# Swapping side chains on a minibinder against a Polyangium DUF6968 protein

The target was a DUF6968 domain-containing protein from Polyangium, possibly a single domain of the full protein.

Target sequence: MQEVIAERQLDFYSPRGRRPKKVIVRIGKAELDETGETWRAPIEILGPKVGQVFRSRASGVDSMQAVIGAIWLVPVLLRTLTNDTGGRLEFEGSADLGFYMEPHEAFKPPASAKE

The site combined a target strand, Phe54 to Gly60, with a helical stretch, Gln65 to Asp84, and nearby loops. An exposed strand can offer backbone hydrogen bonds to a partner, whereas a helix mostly presents side chains.

The binder was a 66-residue miniprotein.

Starting sequence: MPDAYRLTLVYRPEGRPAQAMVFLVVVNPADFDSEEAARGFLEDVAQQLADQIGPEDSTYRIDPVN

All structures and binding effects here were computed rather than measured, and they may be mistaken. Each mutant was made from the best design so far and compared with it. At first this was the starting design, which could not be placed reliably on the target, so its contacts were unknown.

## 1. Leu49 to Tyr

The binder's Leu49, a helix residue with no established partner, became a larger aromatic with a hydroxyl group. The prediction placed this mutant below the starting design. Its position on the target was also uncertain, so no contact could explain the drop.

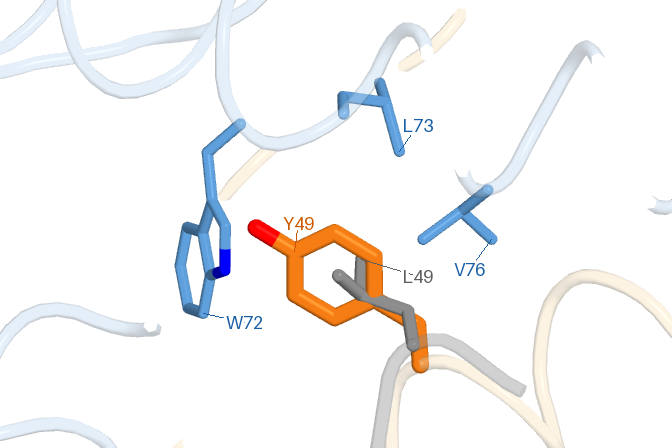
Leu49 to Tyr, with the old side chain in gray, the new one in orange, and target residues Trp72, Leu73 and Val76 in blue. Throughout, dashed lines are the polar contacts of just the one model drawn; some don't hold up in repeat predictions, and the text doesn't count them.

## 2. Phe41 to Trp and Gln52 to Tyr

Both swaps enlarged side chains on the binder's helix, at positions whose contacts were unknown. In this binder, the pair reduced predicted binding. The added aromatic bulk brought no dependable docking arrangement, and the effects of the two swaps could not be separated.

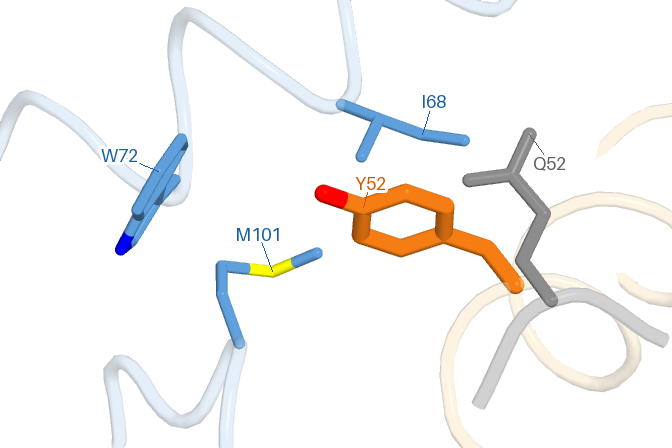
Gln52 to Tyr, with the old binder laid onto the new pose and target residues Ile68, Trp72 and Met101 drawn.

## 3. Phe41 to Asp

The binder's Phe41, with no known target partner, traded its ring for a short, negatively charged side chain. The computed consequence was that binding worsened. No trustworthy contacts emerged, though aspartate removes nonpolar surface and is a poor helix former, either of which might have mattered.

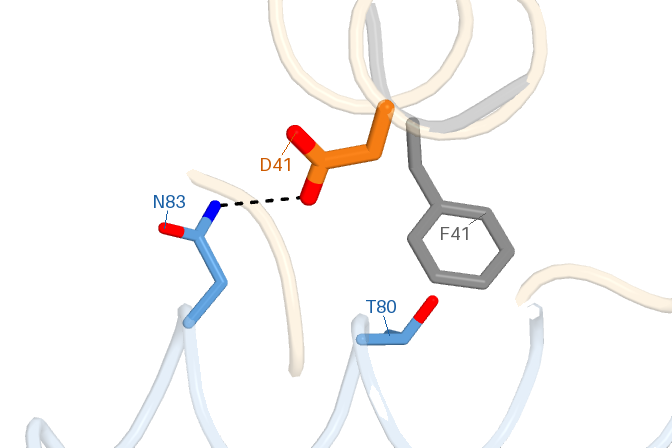
Phe41 to Asp, with the old binder overlaid on the new pose beside target residues Thr80 and Asn83.

## 4. Val45 to Asn and Leu49 to Met

Val45 and Leu49 sat a turn apart on the binder's helix, their contacts unresolved. One became a polar amide and the other a flexible nonpolar chain. The model's verdict was a probable loss in affinity. The complex stayed ill-defined, and neither swap could be blamed alone.

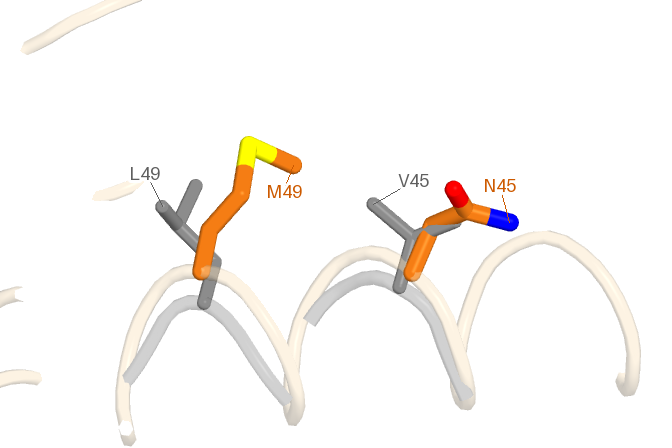
Val45 to Asn and Leu49 to Met, with the old binder laid onto the new pose and no target residue near enough to draw.

## 5. Val22 to Thr and Val45 to Thr

Val22, on the binder's second strand, and Val45, on its helix, had no assignable contacts. For the double threonine mutant, predicted binding was about steady, and the starting design was retained. The binder still lacked a clear placement. Threonine closely mimics valine's branched shape, which may be why so little changed.

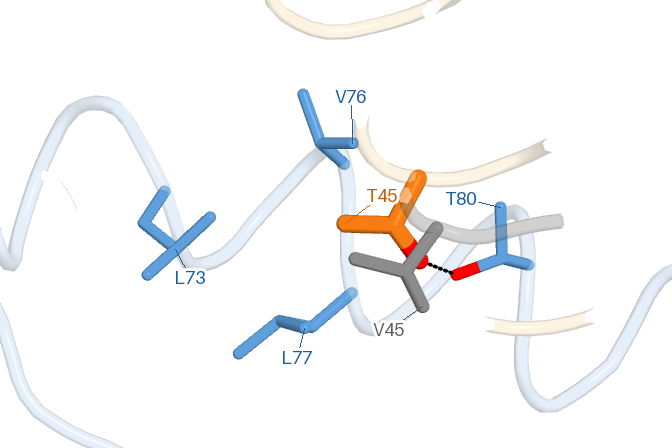
Val45 to Thr, with target residues Leu73, Val76, Leu77 and Thr80.

## 6. Val27 to Trp

Val27, also on the binder's second strand and without a known partner, gave way to the largest side chain. By the model's reckoning, this mutant bound about as well as the starting design, and it was not kept. Its docking was too uncertain to say whether the ring reached the target.

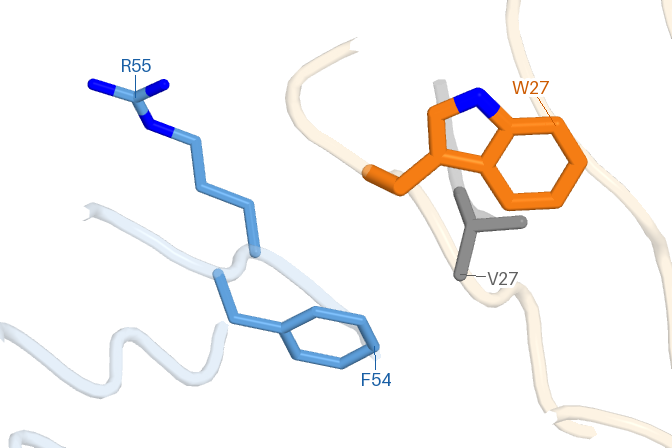
Val27 to Trp, with target residues Phe54 and Arg55.

## 7. Val45 to Phe

The binder's helical Val45, its contacts still unknown, became a bulky aromatic. The calculation put the mutant below the starting design. No reliable interface appeared to explain this, but more nonpolar surface was evidently not enough to improve the prediction.

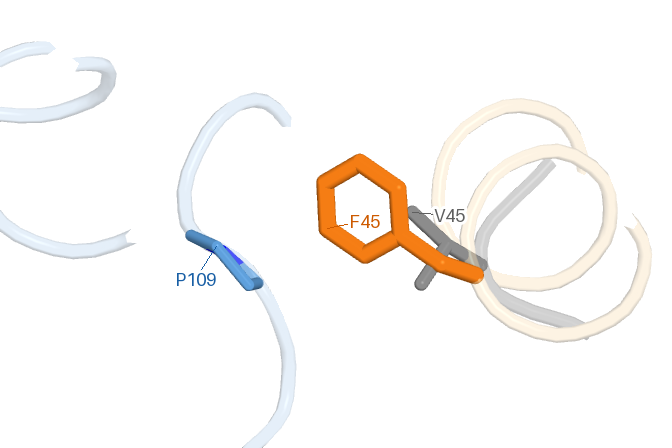
Val45 to Phe, with the old binder overlaid on the new pose and target residue Pro109 drawn.

## 8. Phe41 to Ala

This swap cut the binder's Phe41, still without defined partners, back to a methyl group. It reduced modelled binding and left the placement unresolved. Alanine suits helices, so helix preference alone could not explain the losses at this position. Taken with the aspartate mutant, the result suggested that the ring itself was useful.

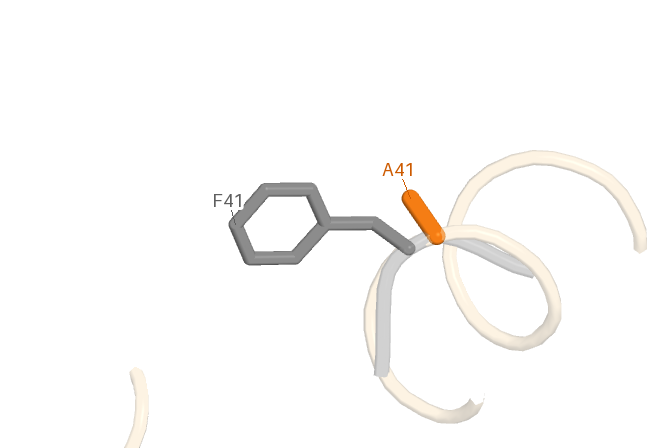
Phe41 to Ala, with the old binder laid onto the new pose and no target residue close enough to show.

## 9. Gln48 to Arg

Gln48, a neutral residue on the binder's helix with no established contacts, became a longer, positively charged arginine. The predicted consequence was that binding improved, and this mutant became the best design so far.

The binder now took a well-defined position. Its Arg48 lay against the target's Val76 and Arg79 and hydrogen-bonded to Thr80 and Asn83. Arginine combines a nonpolar stalk with a tip rich in hydrogen-bond donors, which plausibly suited this mixed surface well enough to outweigh repulsion from the target's Arg79.

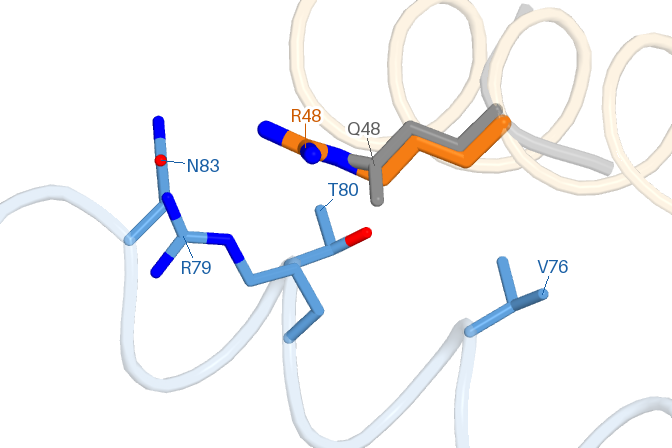
Gln48 to Arg, with target residues Val76, Arg79, Thr80 and Asn83.

## 10. Leu24 to Glu and Gln52 to Leu

Leu24, on the binder's second strand, rested against the target's Arg57 and made backbone hydrogen bonds with Ser56 and Arg57. Gln52, on the binder's helix, touched the target's Met101. The model's reading of the two swaps was a probable large gain in affinity, and both were carried forward.

The binder's Glu24 kept the packing and backbone pairing with the target's Arg57 and added a salt bridge to it, though the Ser56 bond went. The binder's Leu52 settled against the target's Trp72 and Pro103. Among other shifts, the binder's Val26 began pairing with the backbone of the target's Arg55. Both swaps made chemical sense, with an acid facing a base and leucine meeting nonpolar rings, but this mutant could not divide the credit.

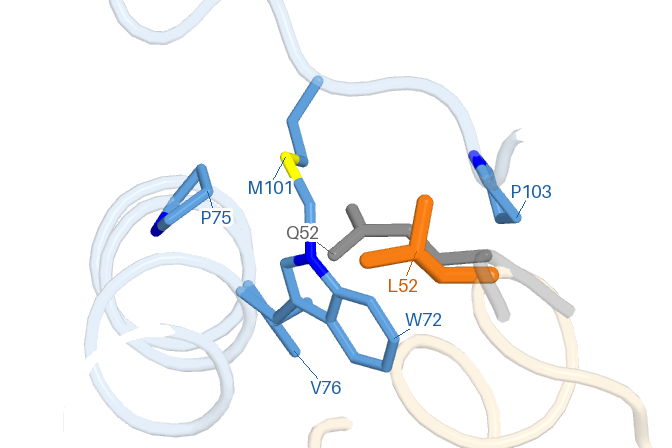
Gln52 to Leu, with target residues Trp72, Pro75, Val76, Met101 and Pro103.

## 11. Val26 to Glu

Val26, on the binder's second strand, met the target's Arg55 backbone to backbone. With glutamate there, predicted binding was higher, making this the best design so far.

The binder's Glu26 kept that pairing and formed no salt bridge. Elsewhere, the binder's Met21 gained contact with the target's Ile68. A like-charge approach between binder Asp44 and target Asp84 disappeared, while one between binder Arg6 and target Arg57 appeared. Longer-range attraction to the target's Arg55 and Arg57 might have helped, but the direct contacts did not settle the cause.

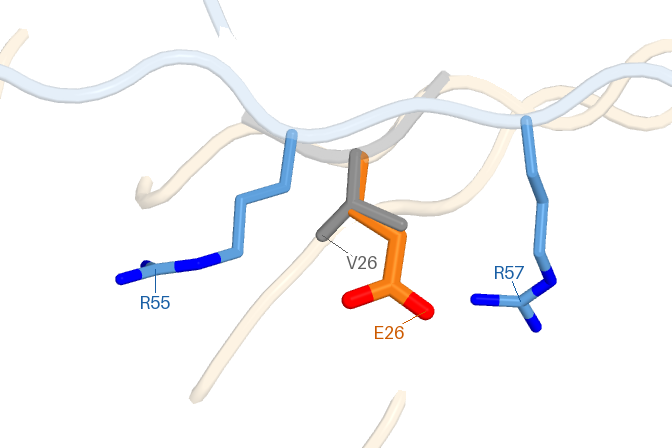
Val26 to Glu, with target residues Arg55 and Arg57.

## 12. Val25 to Pro

Val25, between the binder's new strand glutamates, nestled against the target's Ser56, Leu73 and Leu77. By the model's reckoning, the proline mutant bound about as well as the best design so far, so valine stayed.

Of those target partners, Pro25 kept only Leu77, while the binder's Phe41 gained contact with the target's Leu81. Proline lacks a backbone amide hydrogen and often disrupts strands. It may have been tolerated because its neighbours supplied the backbone bonds to the target.

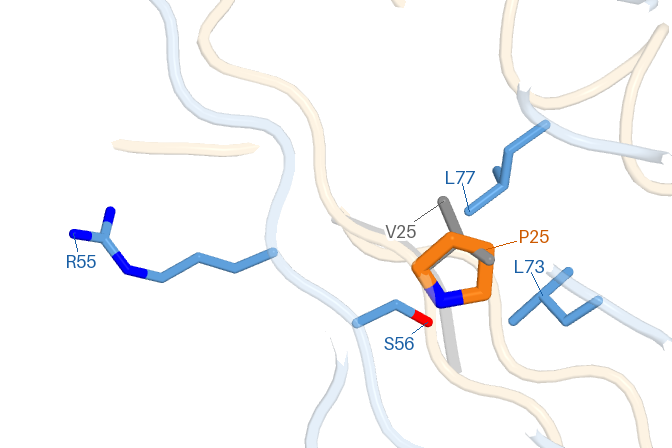
Val25 to Pro, with target residues Arg55, Ser56, Leu73 and Leu77.

## 13. Phe23 to Glu

Phe23, on the binder's second strand, spanned the target's strand and helix, touching Ala58, Gly69 and Leu73. The prediction placed the glutamate mutant far below the best design so far.

Glu23 still reached the target's Gly69 and Leu73 but lost Ala58, and the binder's Glu26 no longer paired with the target's Arg55. The likely cost was exchanging a broad ring for a charge in a nonpolar hollow. Side chains alternate faces along a strand, so an acid that suited position 24 met very different surroundings next door.

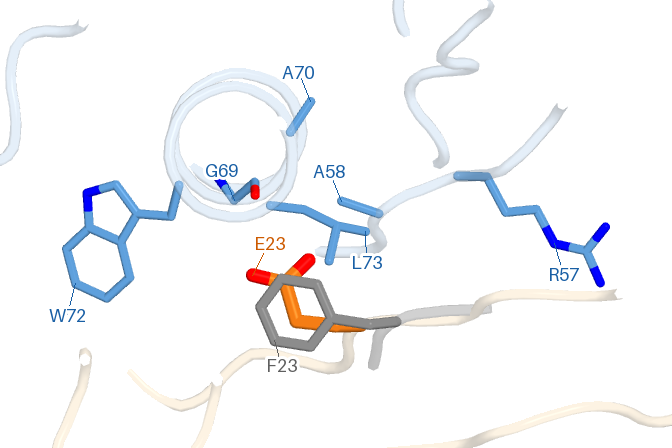
Phe23 to Glu, with target residues including Ala58, Gly69, Trp72 and Leu73.

## 14. Val25 to Thr and Ser58 to Thr

The binder's Val25 touched the target's Ser56, Leu73 and Leu77, whereas Ser58, on the binder's third strand, had no consistent target contact. For this pair, computed binding was roughly steady, and neither swap was kept.

Thr25 exchanged valine's packing for a hydrogen bond to the target's Ser56, and the binder's Thr58 remained uninvolved. The new bond may have offset the lost nonpolar contact.

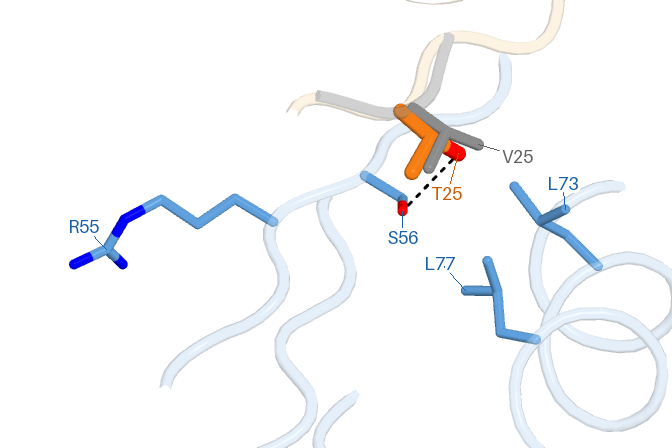
Val25 to Thr, with target residues Arg55, Ser56, Leu73 and Leu77.

## 15. Glu24 to Asn

The binder's Glu24 engaged the target's Arg57 through backbone pairing, packing and a salt bridge. In this binder, the shorter, neutral asparagine sharply reduced predicted binding.

Asn24 preserved the pairing and added a backbone hydrogen bond with the target's Ser56, but lost the salt bridge and packing. The binder's Glu26 also let go of the target's Arg55. This single swap suggested that glutamate's charge and reach mattered greatly, although it did not reveal how much Leu52 had contributed earlier.

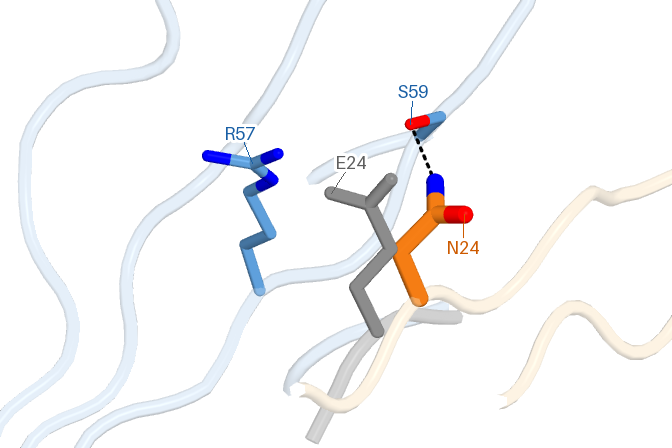
Glu24 to Asn, with target residues Arg57 and Ser59.

## 16. Arg16 to Lys and Phe23 to Ala

Arg16, in a binder loop, leaned on the target's Pro109, while the binder's Phe23 covered the target's Ala58, Gly69 and Leu73. The model pointed to a probable large loss in affinity for the pair.

Lys16 made no lasting target contact, and Ala23 reached only Leu73. The binder's Met21 also came away from the target's Gln65 and Ile68. Losing the ring was a plausible cause, consistent with Phe23 to Glu, but the loop swap could have contributed.

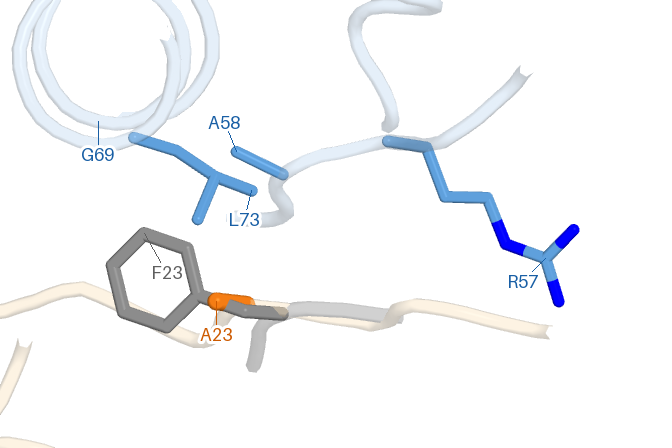
Phe23 to Ala, with target residues Arg57, Ala58, Gly69 and Leu73.

## 17. Ala20 to Asn and Val25 to Asn

Ala20, in a binder loop, only grazed the target's Ser59, Gly60 and Gln65, while the binder's Val25 sat against the target's Ser56, Leu73 and Leu77. With asparagine at both positions, predicted binding was much lower.

Asn20 stayed at the fringe, and Asn25 replaced the packing with a hydrogen bond to the target's Ser56. Threonine had made the same exchange with little effect, so this alone did not explain the loss. Asparagine's weaker preference for strands might have mattered, as might a shift in the binder's loop, where Gln19 lost its backbone hydrogen bond with the target's Gln65.

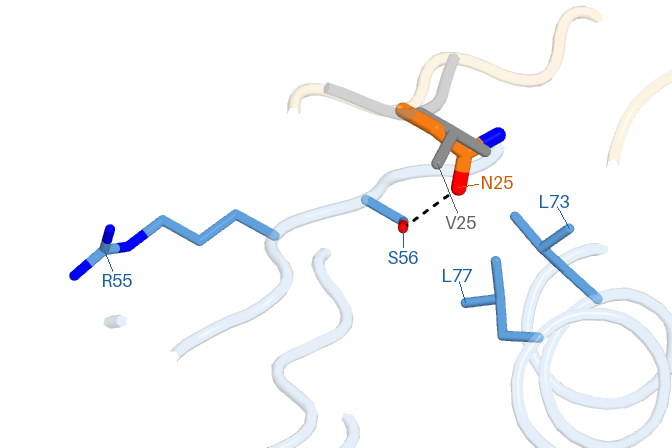
Val25 to Asn, with target residues Arg55, Ser56, Leu73 and Leu77.

## What the predictions favored

The best design overall was mutant 11, which carried Leu24 to Glu, Val26 to Glu, Gln48 to Arg and Gln52 to Leu. It was predicted to bind far better than the start, with a confidently modelled interface.

Final sequence: MPDAYRLTLVYRPEGRPAQAMVFEVEVNPADFDSEEAARGFLEDVAQRLADLIGPEDSTYRIDPVN

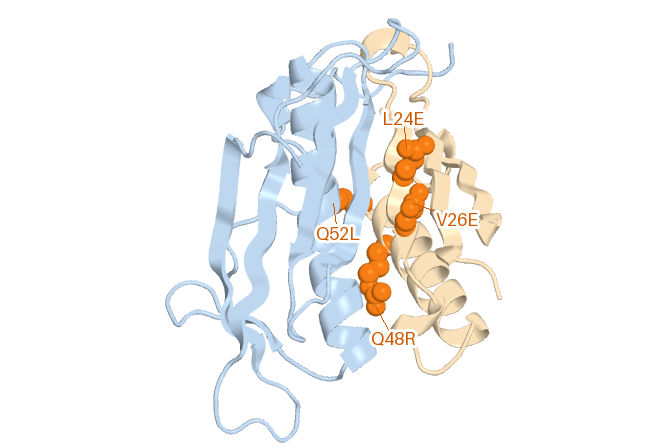
The whole final complex, with the target in pale blue, the binder in pale orange, and side chains that differ from the start as orange spheres.

The predictions favored a binder that paired with the target's strand while covering its helix. The backbones of binder Val22, Glu24 and Glu26 bonded to target Ser59, Arg57 and Arg55, respectively. Acids were favored at binder positions 24 and 26, especially a glutamate that reached the target's Arg57. On the strand's other face, binder Met21, Phe23 and Val25 covered largely nonpolar surface. Position 23 appeared to need a large nonpolar side chain, whereas position 25 also accepted proline or threonine.

On the binder's helix, the predictions favored arginine at position 48, hydrogen-bonded to the target's Thr80. Nonpolar binder residues surrounded it: Phe41 against target Phe54, Thr80 and Asp84, Val45 against target Leu77 and Thr80, Leu49 against target Val76, and Ile53 against target Trp72. The case for the binder's Leu52 was weaker, since it was never tested alone and was not among the final design's contacts.

The changes to avoid, on these predictions, were removing the ring at binder position 23, putting a short neutral residue at 24, and introducing asparagine at 20 and 25 together. Shrinking the binder's Phe41 or placing aromatics at 45 or 49 was also disfavored, though those swaps were tested only before the binder had a defined position on the target.